The target is an archaeal DUF523 domain-containing protein, with this sequence: MTTIRVVAHCLLNPETRLRGLPPVPFAPEPPIIQLPCPEAGHLGLDRWEVTKNQIDVPSYRRYCRQVFAHQADLIELLAKKGHKIEVVGVAKSPSCGAASTTEGYTGGRIRPQEHDHVSGMGIFMEEVALELGKRGVPFRLREAGGGE

The starting binder is an 81-residue minibinder, with this sequence: SEVEKIVRLMEKYIRRGDREKLRKAYLKLFQMVNALYDHKEEARKLIEELEKILEKYPDIDEETRKVIKMYIKILEWYLEQ

Computed backbone of the complex, before any changes:
């Protein structure tokens, strides 16, 4: 029995991280399953910063469920063999936050806007947690970059 | 207790087919469970409360029972650290 680390994509591939954000320190500990990056896959690498309230829409949640499905199948198989599952999110991320996320942008024409860092999960992490729960897969949720 | 209220809401929303409210209740309980990873005494208390819920409602629907048992397992992992 080992712990399988299911990690947000940008913790291993920082090129998918929003440009301008500082690196998130993360020491990879095999065995690892790398999640897809739904923000990069859906919005592109050149995306503007978004907040959780802006991407809390049915199409993005459906996309998150779709891109997780294959990993969810593998995670379920590993959990049934007795492995522990640990999911690692990214502090303050509107998609991949595990304990903290970002809210407050209202959209519109490009202009400076203020946001807040708040407790809570990002949209993708919510869909991951819901899917694993639906499958009865116990897991611990951790967060990189927030002093967890 | 707040945990009992959340579990009763989960059962209610399952019976009604209210998937949106069910997922909110699930996530709220999960966040409570996850916050206890380094709080062993509080984790023990939550296990006891969840076990009492399983005893109090022997006819609870299978999906809700499965979720409660999963949370107990997660909390037991915290105690093993």
């Amino acid at each position: 029995m080992t712990t399988i680390r299911v990690v947000a994509h940008c913790l291993l591939n920082p090129e998918t991280r929003l440009r301008g954000l500082p690196p998130v320190p993360f020491a990879p500990e095999p065995p690892i399953i790398q999640l897809p990056c739904p923000e990069a896959g859906h919005l592109g690498l050149d995306r503007w910063e978004v907040t959780k309230n802006q991407i809390d829409v049915p199409s993005y949640r459906r996309y998150c469920r779709q891109v997780f499905a294959h990993q969810a199948d593998l995670i379920e198989l590993l959990a049934k063999k007795g492995h522990k599952i640990e999911v690692v999110g990214v502090a303050k991320s509107p998609s991949c936050g595990a304990a903290s996320t970002t809210e407050g942008y209202t959209g519109g024409r490009i202009r400076p806007q203020e946001h807040d860092h708040v407790s809570g999960m990002g949209i993708f992490m919510e869909e991951v947690a819901l899917e694993l729960g639906k499958r009865g897969v116990p897991f611990r949720l951790r967060e990189a970059g927030g002093g967890e | 207790s707040e945990v009992e209220k959340i579990v009763r809401l989960m059962e209610k929303y399952i019976r009604r087919g209210d998937r949106e409210k069910l997922r909110k209740a699930y996530l709220k309980l999960f966040q409570m469970v996850n916050a206890l990873y380094d709080h062993k005494e509080e984790a023990r208390k939550l296990i006891e409360e969840l076990e009492k819920i399983l005893e109090k409602y022997p006819d609870i629907d299978e999906e809700t029972r499965k979720v409660i048992k999963m949370y107990i397992k997660i909390l037991e992992w915290y105690l093993e650290q």

The site centers on a target helix carrying E126, A129, L130, G133 and K134, the following loop from G136 to F139, and a strand bearing R140 and L141. Binder helix 2 lays Y26, L27 and F30 against a largely nonpolar patch that includes target M121, A129, L130 and L141. Binder helix 4 covers the loop, with M70, K73, I74 and W77 gathered around target P138.

All structures and shifts in binding described here come from a computer model, and none is measured. Each round alters the parent sequence, meaning the best design so far, and is judged against it.

The first round makes N34→V + I74→L. In helix 2, N34 rests on target L141 and hydrogen-bonds to its backbone, while I74 in helix 4 touches target P138. The pair is predicted to be severely damaging and is dropped. The variant cannot be placed reliably on the target. Valine has no side-chain hydrogen-bonding group and leucine reshapes a packing surface, but the two effects cannot be separated here.

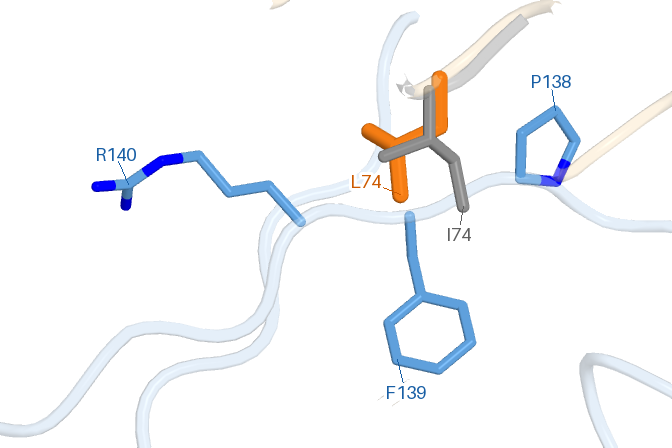
I74→L near target P138, F139 and R140, with the variant laid onto the parent pose, the old side chain gray, the new one orange and target residues blue. Here and below, any dashes link polar atoms that lie close in one sampled model; the text follows the consensus of the predictions, so the two can differ.

Next comes Q31→R, at a helix 2 glutamine that lies against target M121. The change is computed to be neutral, so the parent sequence stands. Arginine keeps that contact and adds a hydrogen bond to target S119, while binder Y78 parts from target R140. The gain and the loss may offset each other.

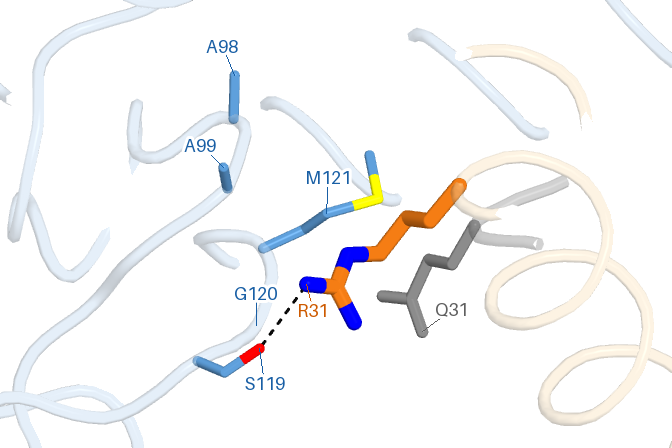
Q31→R beside target S119, G120 and M121.

R23→W replaces a helix 2 arginine that touches target L130 and sits near the like charge of target R61. This is computed to be unfavorable, and arginine stays. Tryptophan removes the charge opposition, keeps L130 and reaches target K134, so the contacts do not explain the result. A rigid ring may simply suit this charged area less well than a flexible, polar chain.

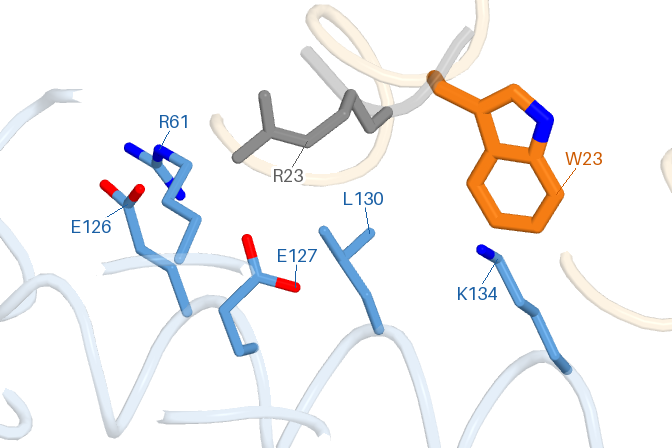
R23→W among target R61, E127, L130 and K134.

V67→T alters a helix 4 valine that has no consistent contact with the target. The change is predicted to be advantageous and enters the parent sequence. T67 settles against target G133, hydrogen-bonding to its backbone through both side chain and main chain. Binder K66 now touches target K134, and binder R23 draws near the positive target R65. Threonine is about the size of valine, so the likely benefit is a hydroxyl that reaches the accessible backbone of a glycine without adding bulk.

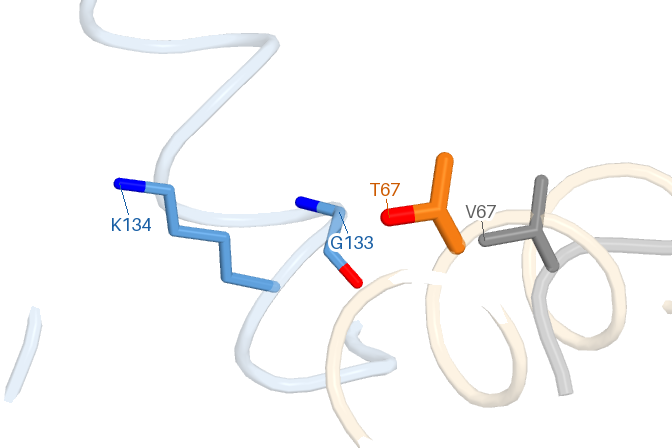
V67→T next to target G133 and K134.

The following round makes N34→T, at the asparagine bonded to the backbone of target L141. It is computed to be strongly unfavorable and is discarded. No dependable bound arrangement emerges. Threonine, like the valine tried earlier, branches at its first side-chain carbon, a shape that may strain the helix or fit poorly against the target strand.

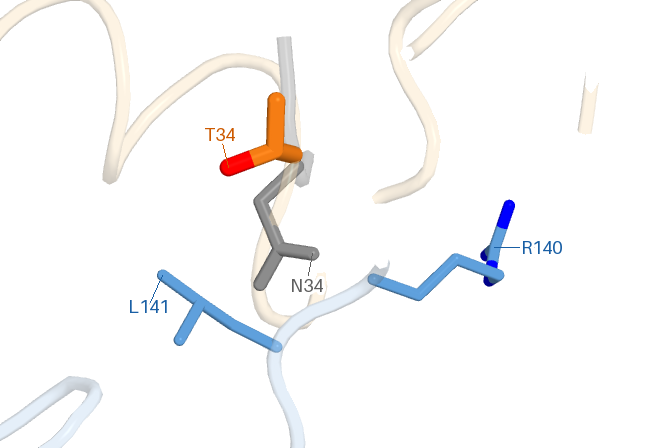
N34→T with target R140 and L141.

Q31→R is now tried in the presence of T67, with the glutamine still resting on target M121. The change is predicted to be tolerated, without a gain, and is not adopted. Arginine again bonds to target S119, but binder N34 loses its hydrogen bond to target L141, which suggests an even trade.

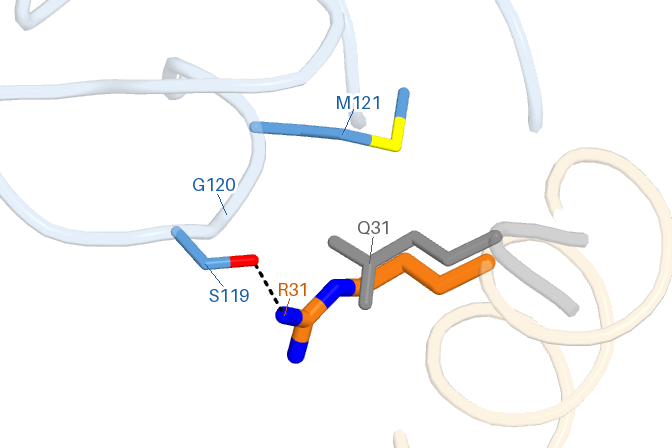
Q31→R at the target segment S119, G120 and M121.

N34→E + K66→R involves both contacting helices. N34 bonds to the backbone of target L141, and K66 leans on target K134 and R135. Together the changes are computed to be neutral, leaving the parent sequence as it is. E34 touches L141 without the hydrogen bond, while R66 stays on R135 and bonds to the K134 backbone. Unless R66 masks a loss, position 34 seems to accept a polar side chain that does not branch next to the backbone.

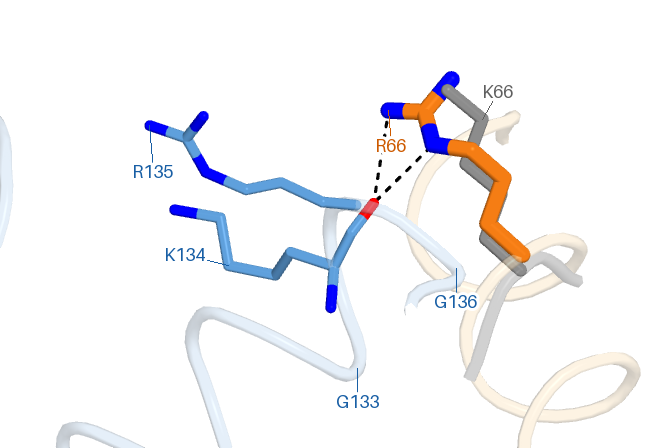
K66→R alongside target G133, K134, R135 and G136.

In Q31→R + Y37→E, both changes fall in helix 2, where Q31 contacts target M121 and Y37 only grazes target R140. The combination is computed to be favorable, and both are carried forward. R31 bonds to target S119, and E37 forms salt bridges with target R140 and R142, although binder N34 leaves target L141. Since Q31→R alone makes no difference on the same parent, the gain probably depends on the glutamate, alone or in concert with R31. A carboxylate complements two arginines that the tyrosine left almost unused.

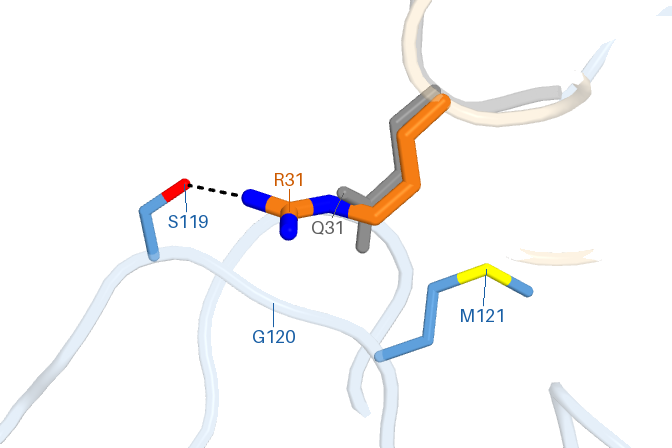
Q31→R, one of the paired changes, near target S119, G120 and M121.

W77→F shrinks an aromatic residue in helix 4 that spans target K84, P138, F139 and R140. The substitution is predicted to be highly damaging, and tryptophan is retained. With no trustworthy pose for the variant, the reason is uncertain, but the smaller ring probably cannot cover the same stretch of surface.

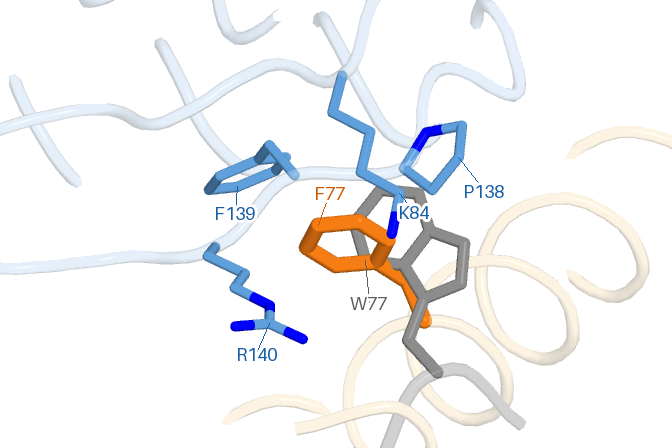
W77→F laid onto the parent pose, with target K84, P138, F139 and R140.

E63→D shortens a helix 4 acid that touches target K134. This is predicted to be tolerated, though it brings no advantage and is not kept. Aspartate touches the same lysine and carries the same charge, so exact length appears to matter little.

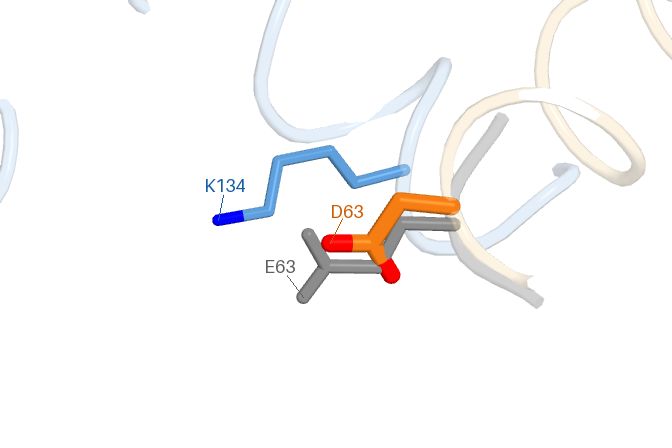
E63→D beside target K134.

K66→R is then made alone, at a lysine that now lies along target K134, R135 and G136. The computed effect is neutral, and the parent sequence keeps lysine. Arginine preserves these contacts and adds a hydrogen bond to the K134 backbone. Such a bond may do little more than replace one with water.

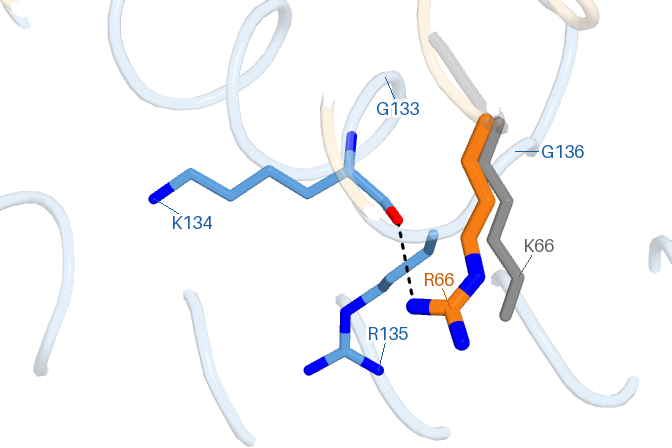
K66→R facing target K134, R135 and G136.

T67→L puts a nonpolar side chain in place of the threonine bonded to target G133. The change is computed to be markedly unfavorable and is set aside. Leucine still touches G133, but the side-chain and main-chain hydrogen bonds disappear. Binder K66 also loses target R135, while binder N34 regains target L141. The missing main-chain bond suggests that the larger residue holds the helices apart.

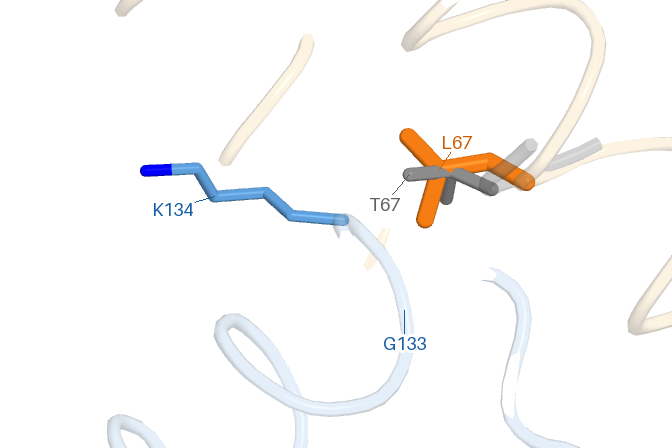
T67→L against target G133 and K134.

T67→K exchanges the same threonine, with its bonds to target G133, for a long, charged residue. It is predicted to be severely damaging, so T67 remains. Lysine touches G133 without hydrogen-bonding to it. In helix 2, binder R23 loses a salt bridge to target E127 and moves away from target R65, and binder F30 leaves target M121. A hydrogen-bond donor apparently helps here only if it is compact.

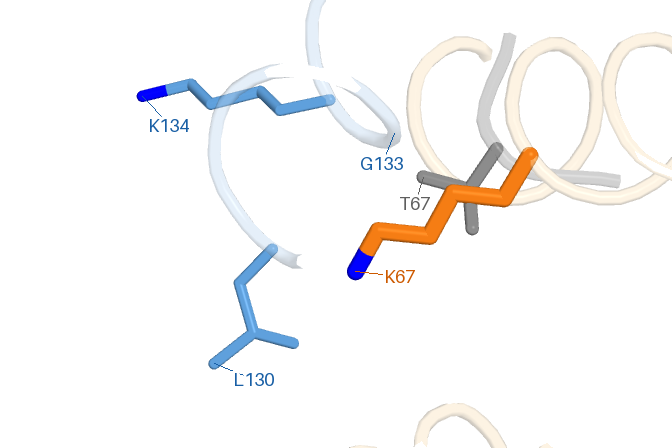
T67→K with target L130, G133 and K134.

Q81→W changes the binder's C-terminal residue, which has no lasting contact with the target. The result is computed to be strongly unfavorable, and glutamine stays. Tryptophan reaches target R140, and binder N34 recovers its packing and hydrogen bond with target L141. These added contacts leave the large predicted loss unexplained.

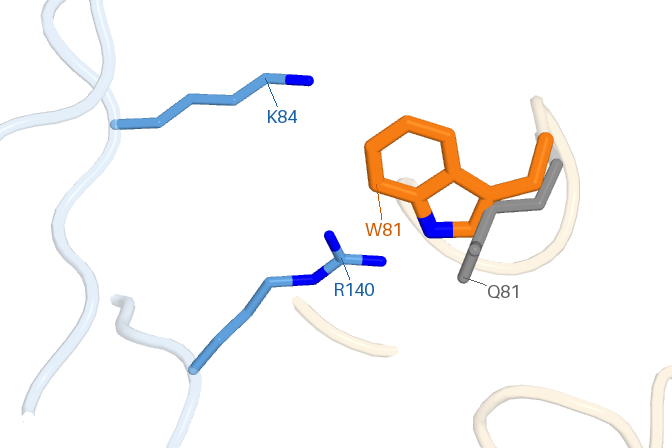
Q81→W near target K84 and R140.

R23→K keeps the charge of an arginine that rests on target L130, pairs with target E127 and lies near target R61 and R65. The swap is predicted to be tolerated but no better, and the parent sequence is unchanged. Lysine retains only the L130 contact. Losing the attraction and the repulsions together may leave the balance about even.

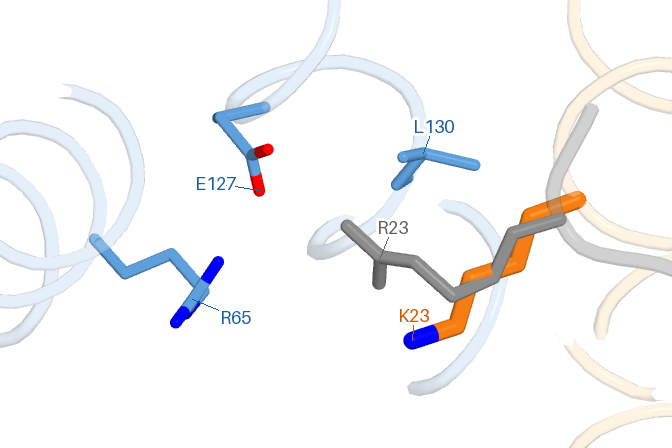
R23→K among target R65, E127 and L130.

K66→N places a short, uncharged amide where lysine runs along target K134, R135 and G136. It is computed to be neutral and is not taken up. Asparagine bonds to the K134 backbone and still touches R135 and G136. With lysine, arginine and asparagine faring alike, neither charge nor length seems decisive at this position.

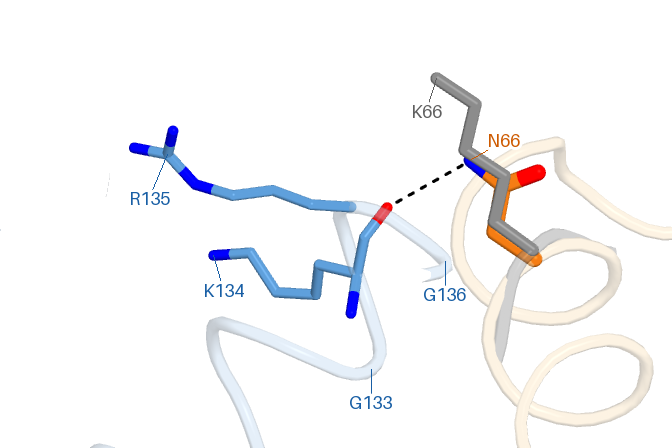
K66→N beside target K134, R135 and G136.

R31→W replaces the arginine that bonds to target S119 and lies on target M121. This change is predicted to be very damaging, and R31 is kept. Tryptophan sits against target S119 and G120, with neither the hydrogen bond nor the M121 contact. Binder R23 separates from target E127 and R61, while binder N34 regains its bond to target L141. The bulky ring probably cannot follow this loop as glutamine and arginine do.

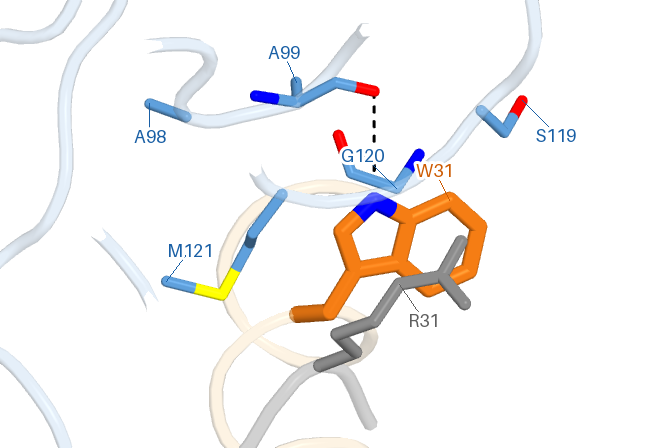
R31→W with target A98, A99, S119, G120 and M121.

M70→S puts a small polar residue in place of a helix 4 methionine that stretches over target G133, G136, V137, P138 and F139. The change is computed to be favorable and is adopted. Serine hydrogen-bonds to the backbone of target K134, and the binder shifts its pose. Binder N34 now bonds to the backbone of target F139 and engages target R140 through packing and a backbone hydrogen bond. Meanwhile binder F30 loses target M121, binder R31 its bond to target S119, and binder K66 its contact with target R135. Removing bulk may let the helices seat better, so the gain need not come from the serine's bond alone.

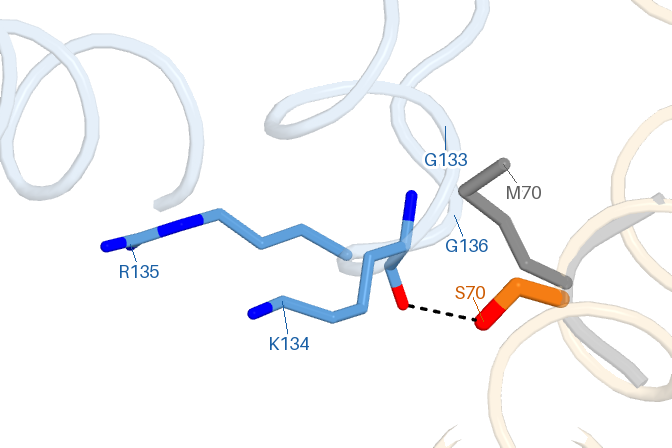
M70→S near target G133, K134, R135 and G136, with the old binder laid onto the new pose.

The best design overall carries Q31→R + Y37→E + V67→T + M70→S, and its sequence is: SEVEKIVRLMEKYIRRGDREKLRKAYLKLFRMVNALEDHKEEARKLIEELEKILEKYPDIDEETRKTIKSYIKILEWYLEQ

Together these changes are computed to be strongly favorable relative to the start, and the interface is predicted with confidence. In this pose binder E37 pairs with target R140, binder R23 with target E127, and binder E63 with target K134. Binder Y71 lies on target G133, while R31 and T67 are no longer among the binder's steady contacts, so the lessons about those two positions belong to the earlier pose.

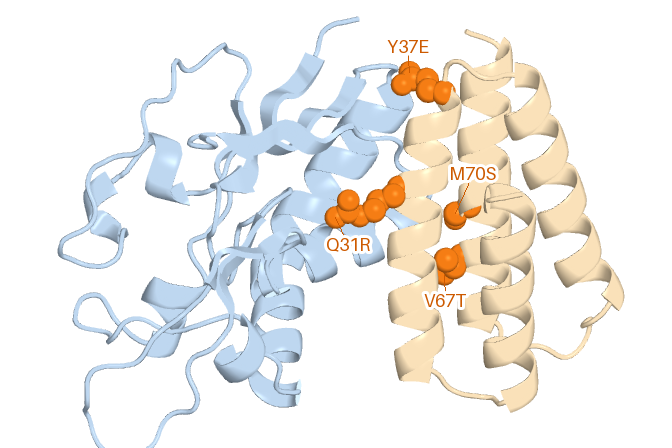
The whole final complex, with the target pale blue, the binder pale orange and the side chains that differ from the start shown as orange spheres.

For this target, the predictions favor a nonpolar core bordered by complementary charges. On binder helix 2, Y26, L27 and F30 cover target A129, L130, F139 and L141. On helix 4, I74, W77 and Y78 surround target P138. Of these binder residues only W77 is changed in isolation, and its full ring system is strongly preferred to phenylalanine. Around the core, the model favors an acid at binder position 37 facing target R140, and small hydroxyl side chains at 67 and 70, near the backbone of target G133 and K134. Flexible polar residues suit binder positions 23 and 31, asparagine suits 34, and 63 and 66 allow some variation among polar side chains. The choices to avoid, as predicted, are tryptophan at 23, 31 or 81, longer residues such as leucine or lysine at 67, and threonine, and probably valine, at 34.